Tuning a minibinder against an eL8-family protein

Our target was a protein from Eubacteriales that contains a ribosomal protein eL8/eL30/eS12/Gadd45 domain. The site was a hydrophobic patch on its helices, bordered by lysines and by loops bearing charged residues.

The target's sequence was: MNDKIYNLLGFAMKAGVIASGEDTCRIEIRKNRVNLVLLADDASVNSKKTFHDKTTYRKIPLRIIGTKNTLGAAIGKGSRAVVAIKDKGFANKLMELIDEEGKGL

We started from this 63-residue minibinder: SKSFPEILAELLQITIKEYMKEMRSGRNDKESKERVFRTMKILIVLGKMTKEEYIKYRKELNQ

This is the structural model for those sequences.
């Protein structure tokens, strides 16, 4: 995980625009409060399918980034398979940085 | 290319402008106010907002 992405996730948590954990993220998606879903690369097959389906249905962007350990650490928590971003500005900047990292190869 | 503090400051300044626009249009719920105040506090730490500016915004949003 790129240092800028890691640090931005930490600030998103401080700004109060993060939900994490499968149940919390599902609730926030259902309430139309989510602008981006991040899935850990080592999330379970069932979790990846669930969040792919839910985000596709609601047209919410989805990205695979980091591991459960690095996603959790970035927001000051333990292991996290899924993180939801509840702010358009943070979501757009995170996607920009994630997509730039993928192109750097 | 921009340093991380520059990226963050620019993002938060845009974010605050959008939050204030929404809240002035009547979308002034408790959760939205908390996000605005948390974002402003980060800008104070970054040296991009003064405490006096923060107090002014706080008065406006709590009217």
């Amino acid at each position: 995980m790129n240092d800028k992405i890691y640090n931005l996730l930490g600030f998103a948590m401080k700004a109060g625009v993060i939900a994490s954990g499968e149940d919390t993220c599902r609730i926030e998606i259902r309430k139309n409060r989510v602008n981006l879903v991040l899935l850990a690369d080592d999330a379970s097959v069932n979790s990846k399918k669930t969040f792919h389906d839910k985000t596709t249905y609601r047209k919410i962007p989805l990205r695979i980034i980091g591991t459960k350990n690095t996603l959790g650490a970035a927001i000051g928590k333990g292991s996290r398979a899924v993180v939801a971003i509840k702010d358009k500005g943070f979501a757009n900047k995170l996607m920009e940085l994630i997509d730039e990292e993928g192109k750097g190869l | 290319s921009k340093s991380f503090p520059e990226i963050l400051a620019e993002l938060l300044q845009i974010t605050i402008k959008e939050y204030m626009k929404e809240m002035r249009s009547g979308r002034n719920d408790k959760e939205s106010k908390e996000r605005v105040f948390r974002t402003m506090k980060i800008l104070i730490v970054l040296g991009k907002m003064t405490k006096e500016e923060y107090i002014k915004y706080r008065k406006e949003l709590n009217q």

Every structure and outcome here was computed, so these are a model's predictions of binding, not measurements.

At the start, the binder's first helix laid Phe4, Ile7, Leu8, Leu11 and Leu12 across the patch around the target's Phe11 and Phe90, and its Tyr19 hydrogen-bonded to the target's Asp87. Its second helix ran past the target's Ala15, Arg33 and Lys86. Each mutant was compared with the template, meaning the best design up to that point.

The first mutant had glutamine in place of the binder's Leu11, and predicted binding was weaker. The leucine had nestled against the target's Gly89, Phe90 and Lys93, whereas the mutant could not be placed reliably. A polar amide probably suited that greasy surface poorly.

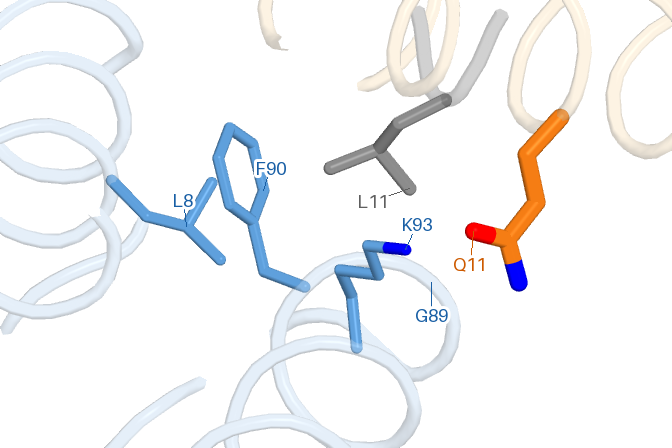
Glutamine (orange) in place of the binder's Leu11 (gray), with the target's Leu8, Gly89, Phe90 and Lys93 in blue. Here and below, any dashes link polar atoms that lie close in one sampled model; some don't hold up in repeat predictions, and the text doesn't count them.

Tyrosine in place of Arg35, on the binder's second helix, also weakened predicted binding. The arginine had sat near the target's Lys86, so removing a like charge might have seemed helpful. Yet the model found no convincing arrangement for the mutant, hinting that arginine offered something that outweighed the repulsion.

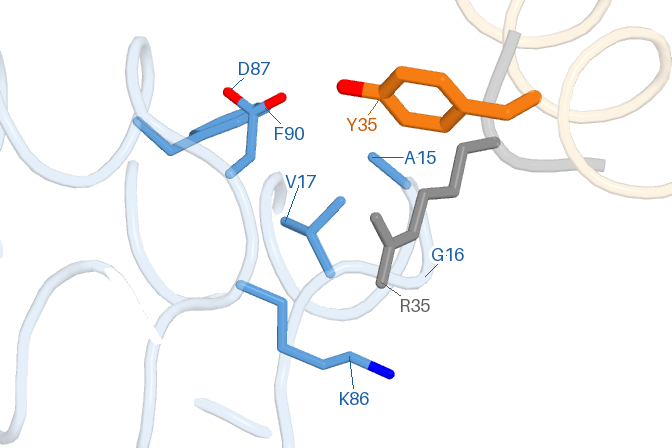
Tyrosine in place of the binder's Arg35, near the target's Val17, Lys86 and Asp87.

With lysine in place of Ile55, on the binder's third helix, predicted binding was essentially unchanged. Neither side chain held a contact with the target. The binder's Arg35 was no longer close to the target's Lys86, with no evident benefit, and the edit was not kept.

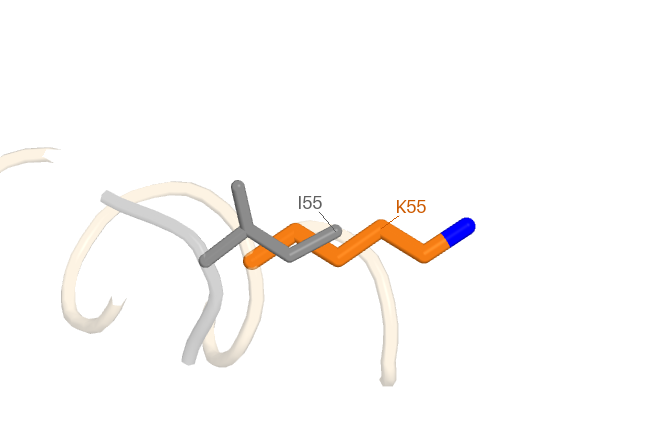
Lysine in place of the binder's Ile55, with no target residue near enough to draw.

Next came histidine in place of the binder's Arg35 and aspartate in place of its Ile42, which gave weaker predicted binding. Ile42 had rested on the target's Phe11, Lys14 and Ala15, where burying a carboxylate would probably be costly. The mutant's placement was uncertain, and either edit could have been responsible.

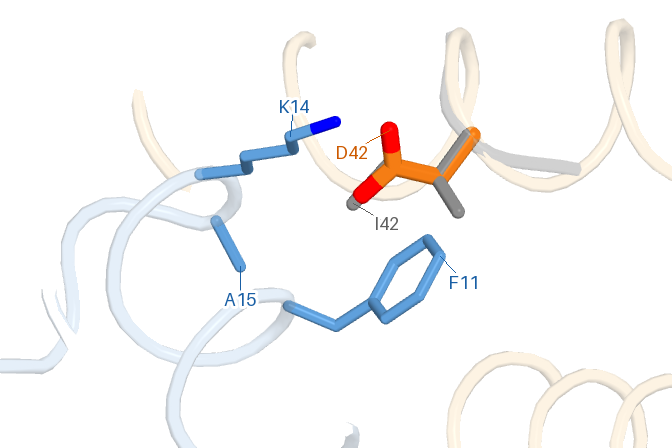
Aspartate in place of the binder's Ile42, overlaid on the template's pose beside the target's Phe11, Lys14 and Ala15.

Aspartate in place of the binder's Ile7 made predicted binding weaker too. Ile7 had leaned on the target's Lys4 and Lys93. Lysines might seem to invite an acid, but their long hydrocarbon stems also make good partners for isoleucine. Losing that packing may explain why no dependable complex emerged.

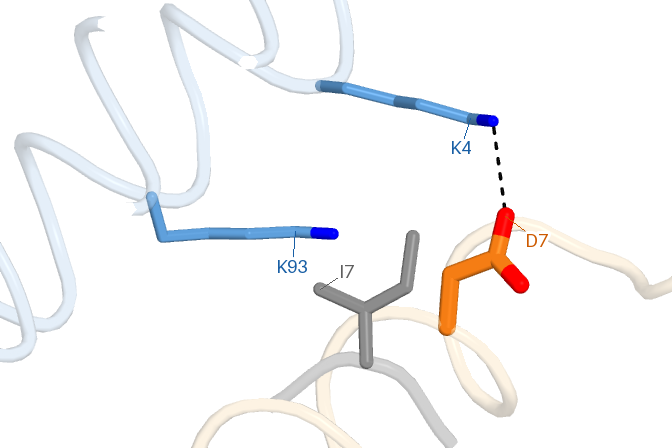
Aspartate in place of the binder's Ile7, beside the target's Lys4 and Lys93.

Another mutant combined methionine in place of the binder's Leu11 with histidine in place of its Thr15, and predicted binding came out weaker. Leu11 had been well seated, while Thr15, a turn along the helix, only grazed the target's Asp87 and Gly89. Methionine's flexibility or histidine's bulk may have disturbed the fit, but the new contacts were too uncertain to tell.

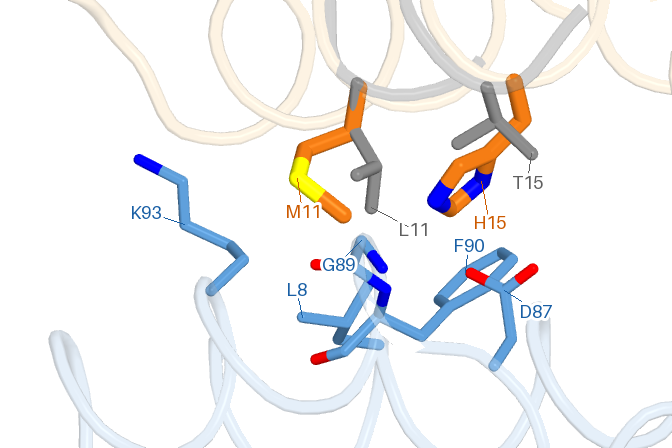
Methionine and histidine in place of the binder's Leu11 and Thr15, near the target's Asp87, Gly89 and Phe90.

Glutamine in place of both Ile7 and Leu11 of the binder led to weaker predicted binding. These neighbours had together covered the target's Lys4, Gly89, Phe90 and Lys93, and the mutant had no well-defined position. As with the single glutamine, the likely cost was lost hydrophobic packing.

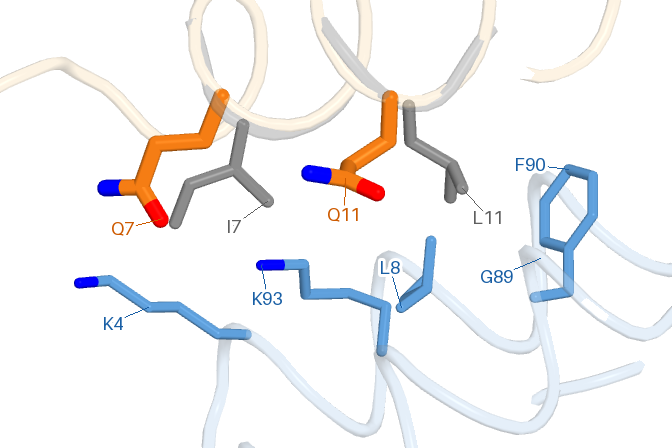
Glutamines in place of the binder's Ile7 and Leu11, overlaid on the template's pose by the target's Lys4, Phe90 and Lys93.

Phenylalanine in place of the binder's Leu11 left predicted binding about the same. The ring kept leucine's partners and also reached the target's Leu8, while the binder's Arg35 gained a salt bridge to the target's Asp87. However, the binder's Phe4 let go of the target's Leu8 and Phe11, and the binder's Ile7 left the target's Lys4. Gains and losses apparently cancelled, and the template kept leucine.

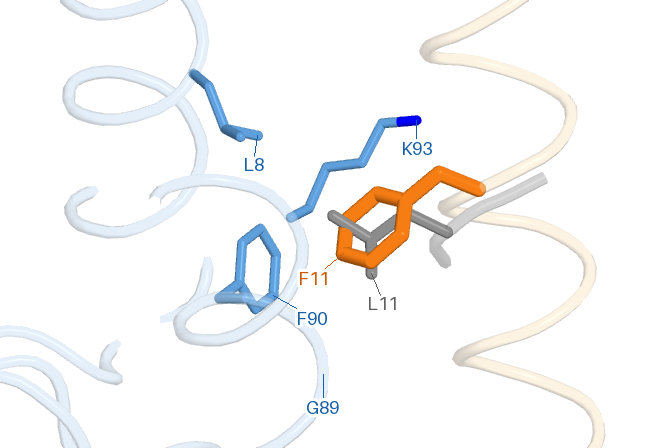
Phenylalanine in place of the binder's Leu11, among the target's Leu8, Gly89, Phe90 and Lys93.

With isoleucine in place of the binder's Arg35, predicted binding was weaker. Once more the positive charge near the target's Lys86 was gone, and the model could not settle on a complex. Perhaps this spot beside the target's loops needed arginine's reach and hydrogen-bonding tip.

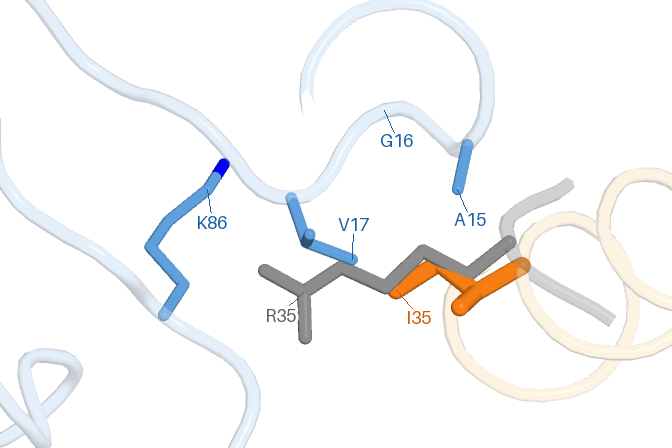
Isoleucine in place of the binder's Arg35, near the target's Ala15, Gly16, Val17 and Lys86.

Valine in place of the binder's Leu8, paired with methionine in place of its Arg38, weakened predicted binding. The leucine had touched the target's Phe11, and the arginine the target's Ala15. Valine is shorter and methionine lacks the charged tip, but without a trustworthy structure or single edits, the cause stayed open.

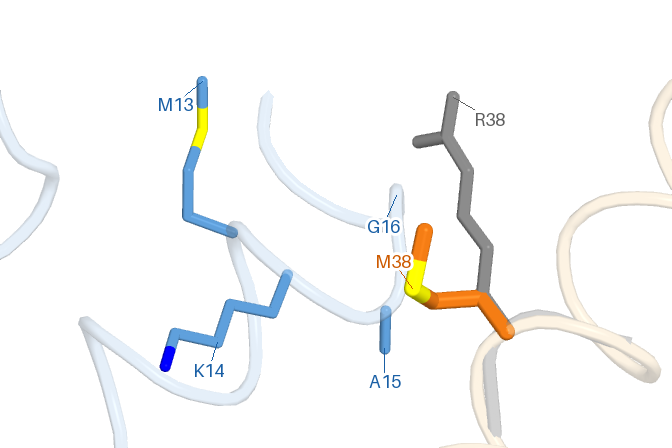
Methionine in place of the binder's Arg38, overlaid on the template's pose by the target's Met13, Lys14 and Ala15.

Then came alanine in place of the binder's Arg35 and glycine in place of its Arg38, and again predicted binding was weaker. The arginines had extended toward the target's Lys86 and Ala15, and the trimmed mutant docked ambiguously. Small residues cover less surface, and glycine may also have loosened the helix.

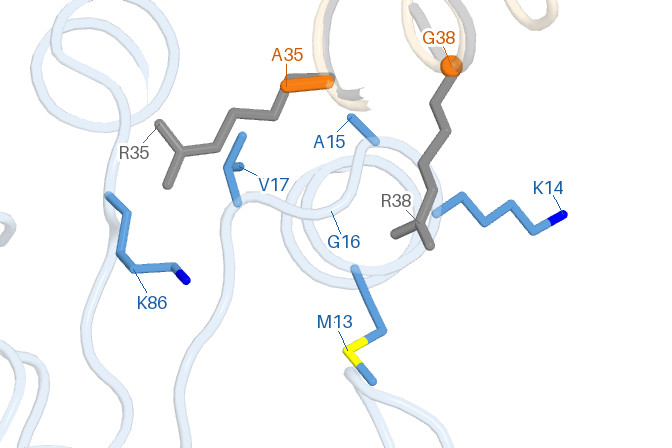
Alanine and glycine in place of the binder's Arg35 and Arg38, overlaid on the template's pose near the target's Ala15, Val17 and Lys86.

Alanine in place of the binder's Val45, together with lysine in place of its Ile55, made predicted binding stronger. Neither position had a lasting contact with the target, before or after, so the contacts did not explain it. Since the lysine alone had been neutral, the alanine on the second helix, or the combination, probably mattered. Both edits went into the new template.

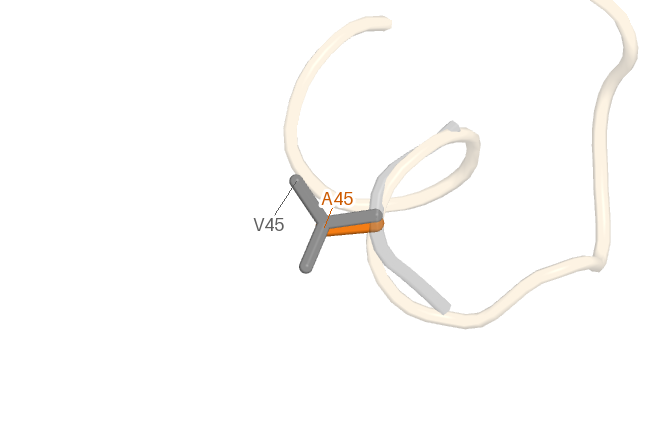
Alanine in place of the binder's Val45, with no target residue close enough to show.

On that template, isoleucine in place of the binder's Phe4 made predicted binding far weaker. The ring had spanned the target's Lys4, Asn7, Leu8 and Phe11, and without it the binder's position became doubtful. A smaller, branched side chain presumably could not cover the same surface, despite being hydrophobic.

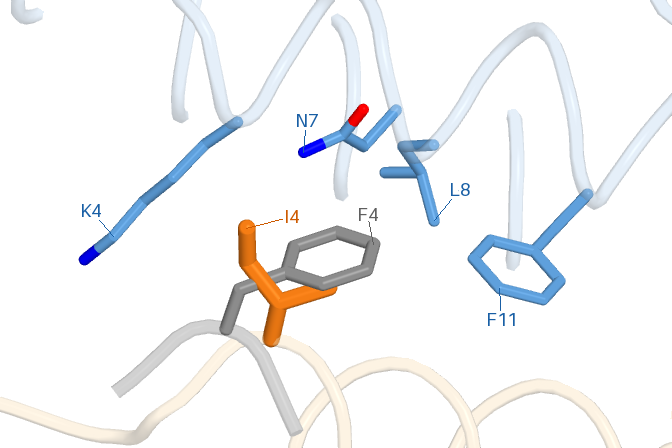
Isoleucine in place of the binder's Phe4, beside the target's Lys4, Asn7, Leu8 and Phe11.

With alanine in place of the binder's Leu8 and valine in place of its Ile42, predicted binding was much weaker. The original residues had converged on the target's Phe11 from different helices, and the mutant yielded no reliable complex. Shortening both may have left that ring poorly covered, though their shares could not be separated.

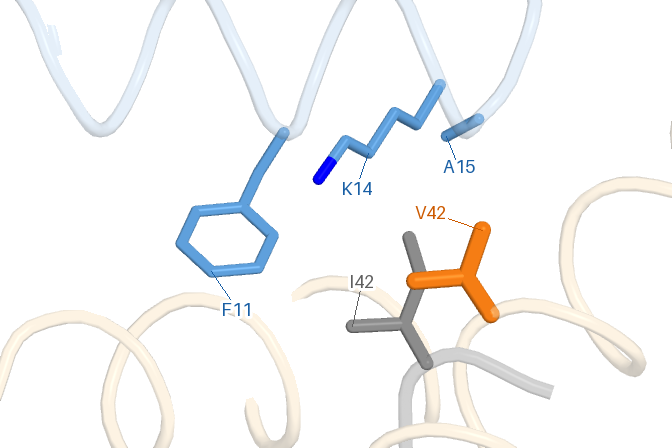
Valine in place of the binder's Ile42, beside the target's Phe11, Lys14 and Ala15.

Serine in place of Ile14, on the binder's first helix, made predicted binding far stronger. Neither residue engaged the target consistently, leaving the gain unexplained by contacts. An effect on the binder's own helix was conceivable, but only a guess. The serine joined the template.

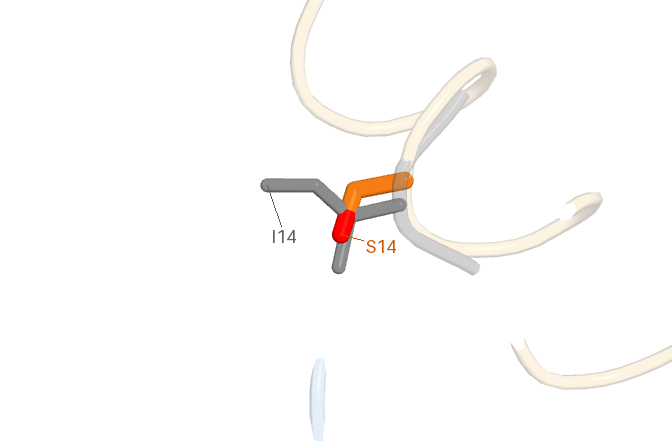
Serine in place of the binder's Ile14, with no target residue within drawing range.

Methionine in place of Thr39, on the binder's second helix, gave stronger predicted binding and was kept. Threonine had just brushed the target's Ala15, and methionine lightly touched the target's Phe90 as well, while the binder's Ile42 lost contact with that alanine. The longer, nonpolar chain may have filled some space there, though such light contacts were thin evidence.

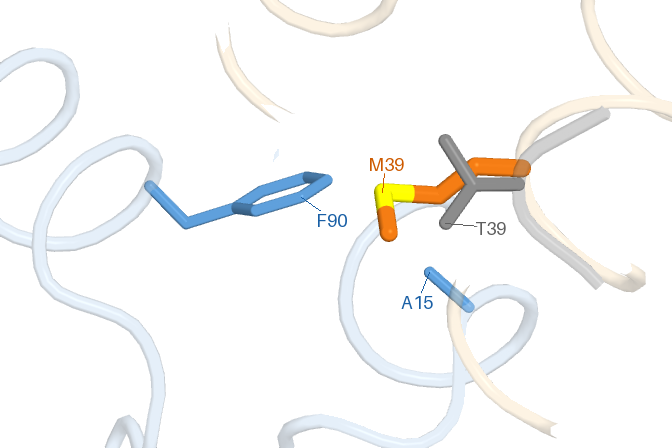
Methionine in place of the binder's Thr39, near the target's Ala15 and Phe90.

That mutant, carrying Ser14, Met39, Ala45 and Lys55, was the best overall, with a confidently modelled interface and far stronger predicted binding than the start. Its sequence was: SKSFPEILAELLQSTIKEYMKEMRSGRNDKESKERVFRMMKILIALGKMTKEEYKKYRKELNQ

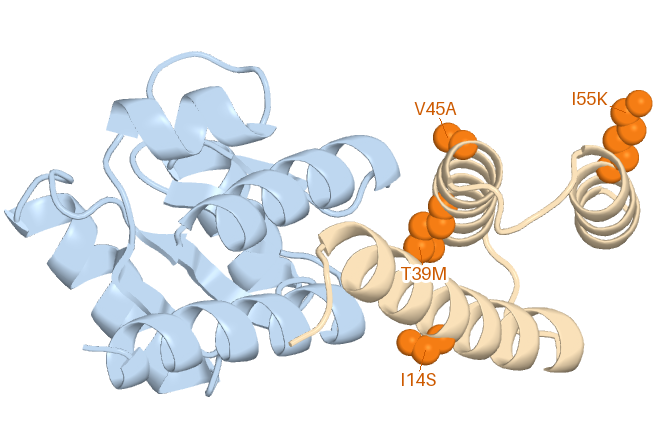
The final complex, with the target pale blue, the binder pale orange and the side chains changed from the start as orange spheres.

So what did this target want from a binder? The predictions favored an aromatic ring at binder position 4, isoleucine at 7, leucine or phenylalanine at 11, and full-sized hydrophobic side chains at 8 and 42 around the target's Phe11. They also favored keeping arginine at 35 and, on the evidence of paired edits only, at 38. In the final model these hydrogen-bonded to the backbone of the target's Lys86 and Lys14, respectively. The binder's Lys2, Leu12, Tyr19 and Glu31 made contacts too, but were never varied.

The predicted gains came from outside that core, with serine at binder position 14, methionine at 39, and alanine at 45 alongside lysine at 55. Within the core, the predictions favored avoiding polar or shortened side chains on the hydrophobic face, and resisting the urge to remove an arginine merely because a target lysine lay nearby.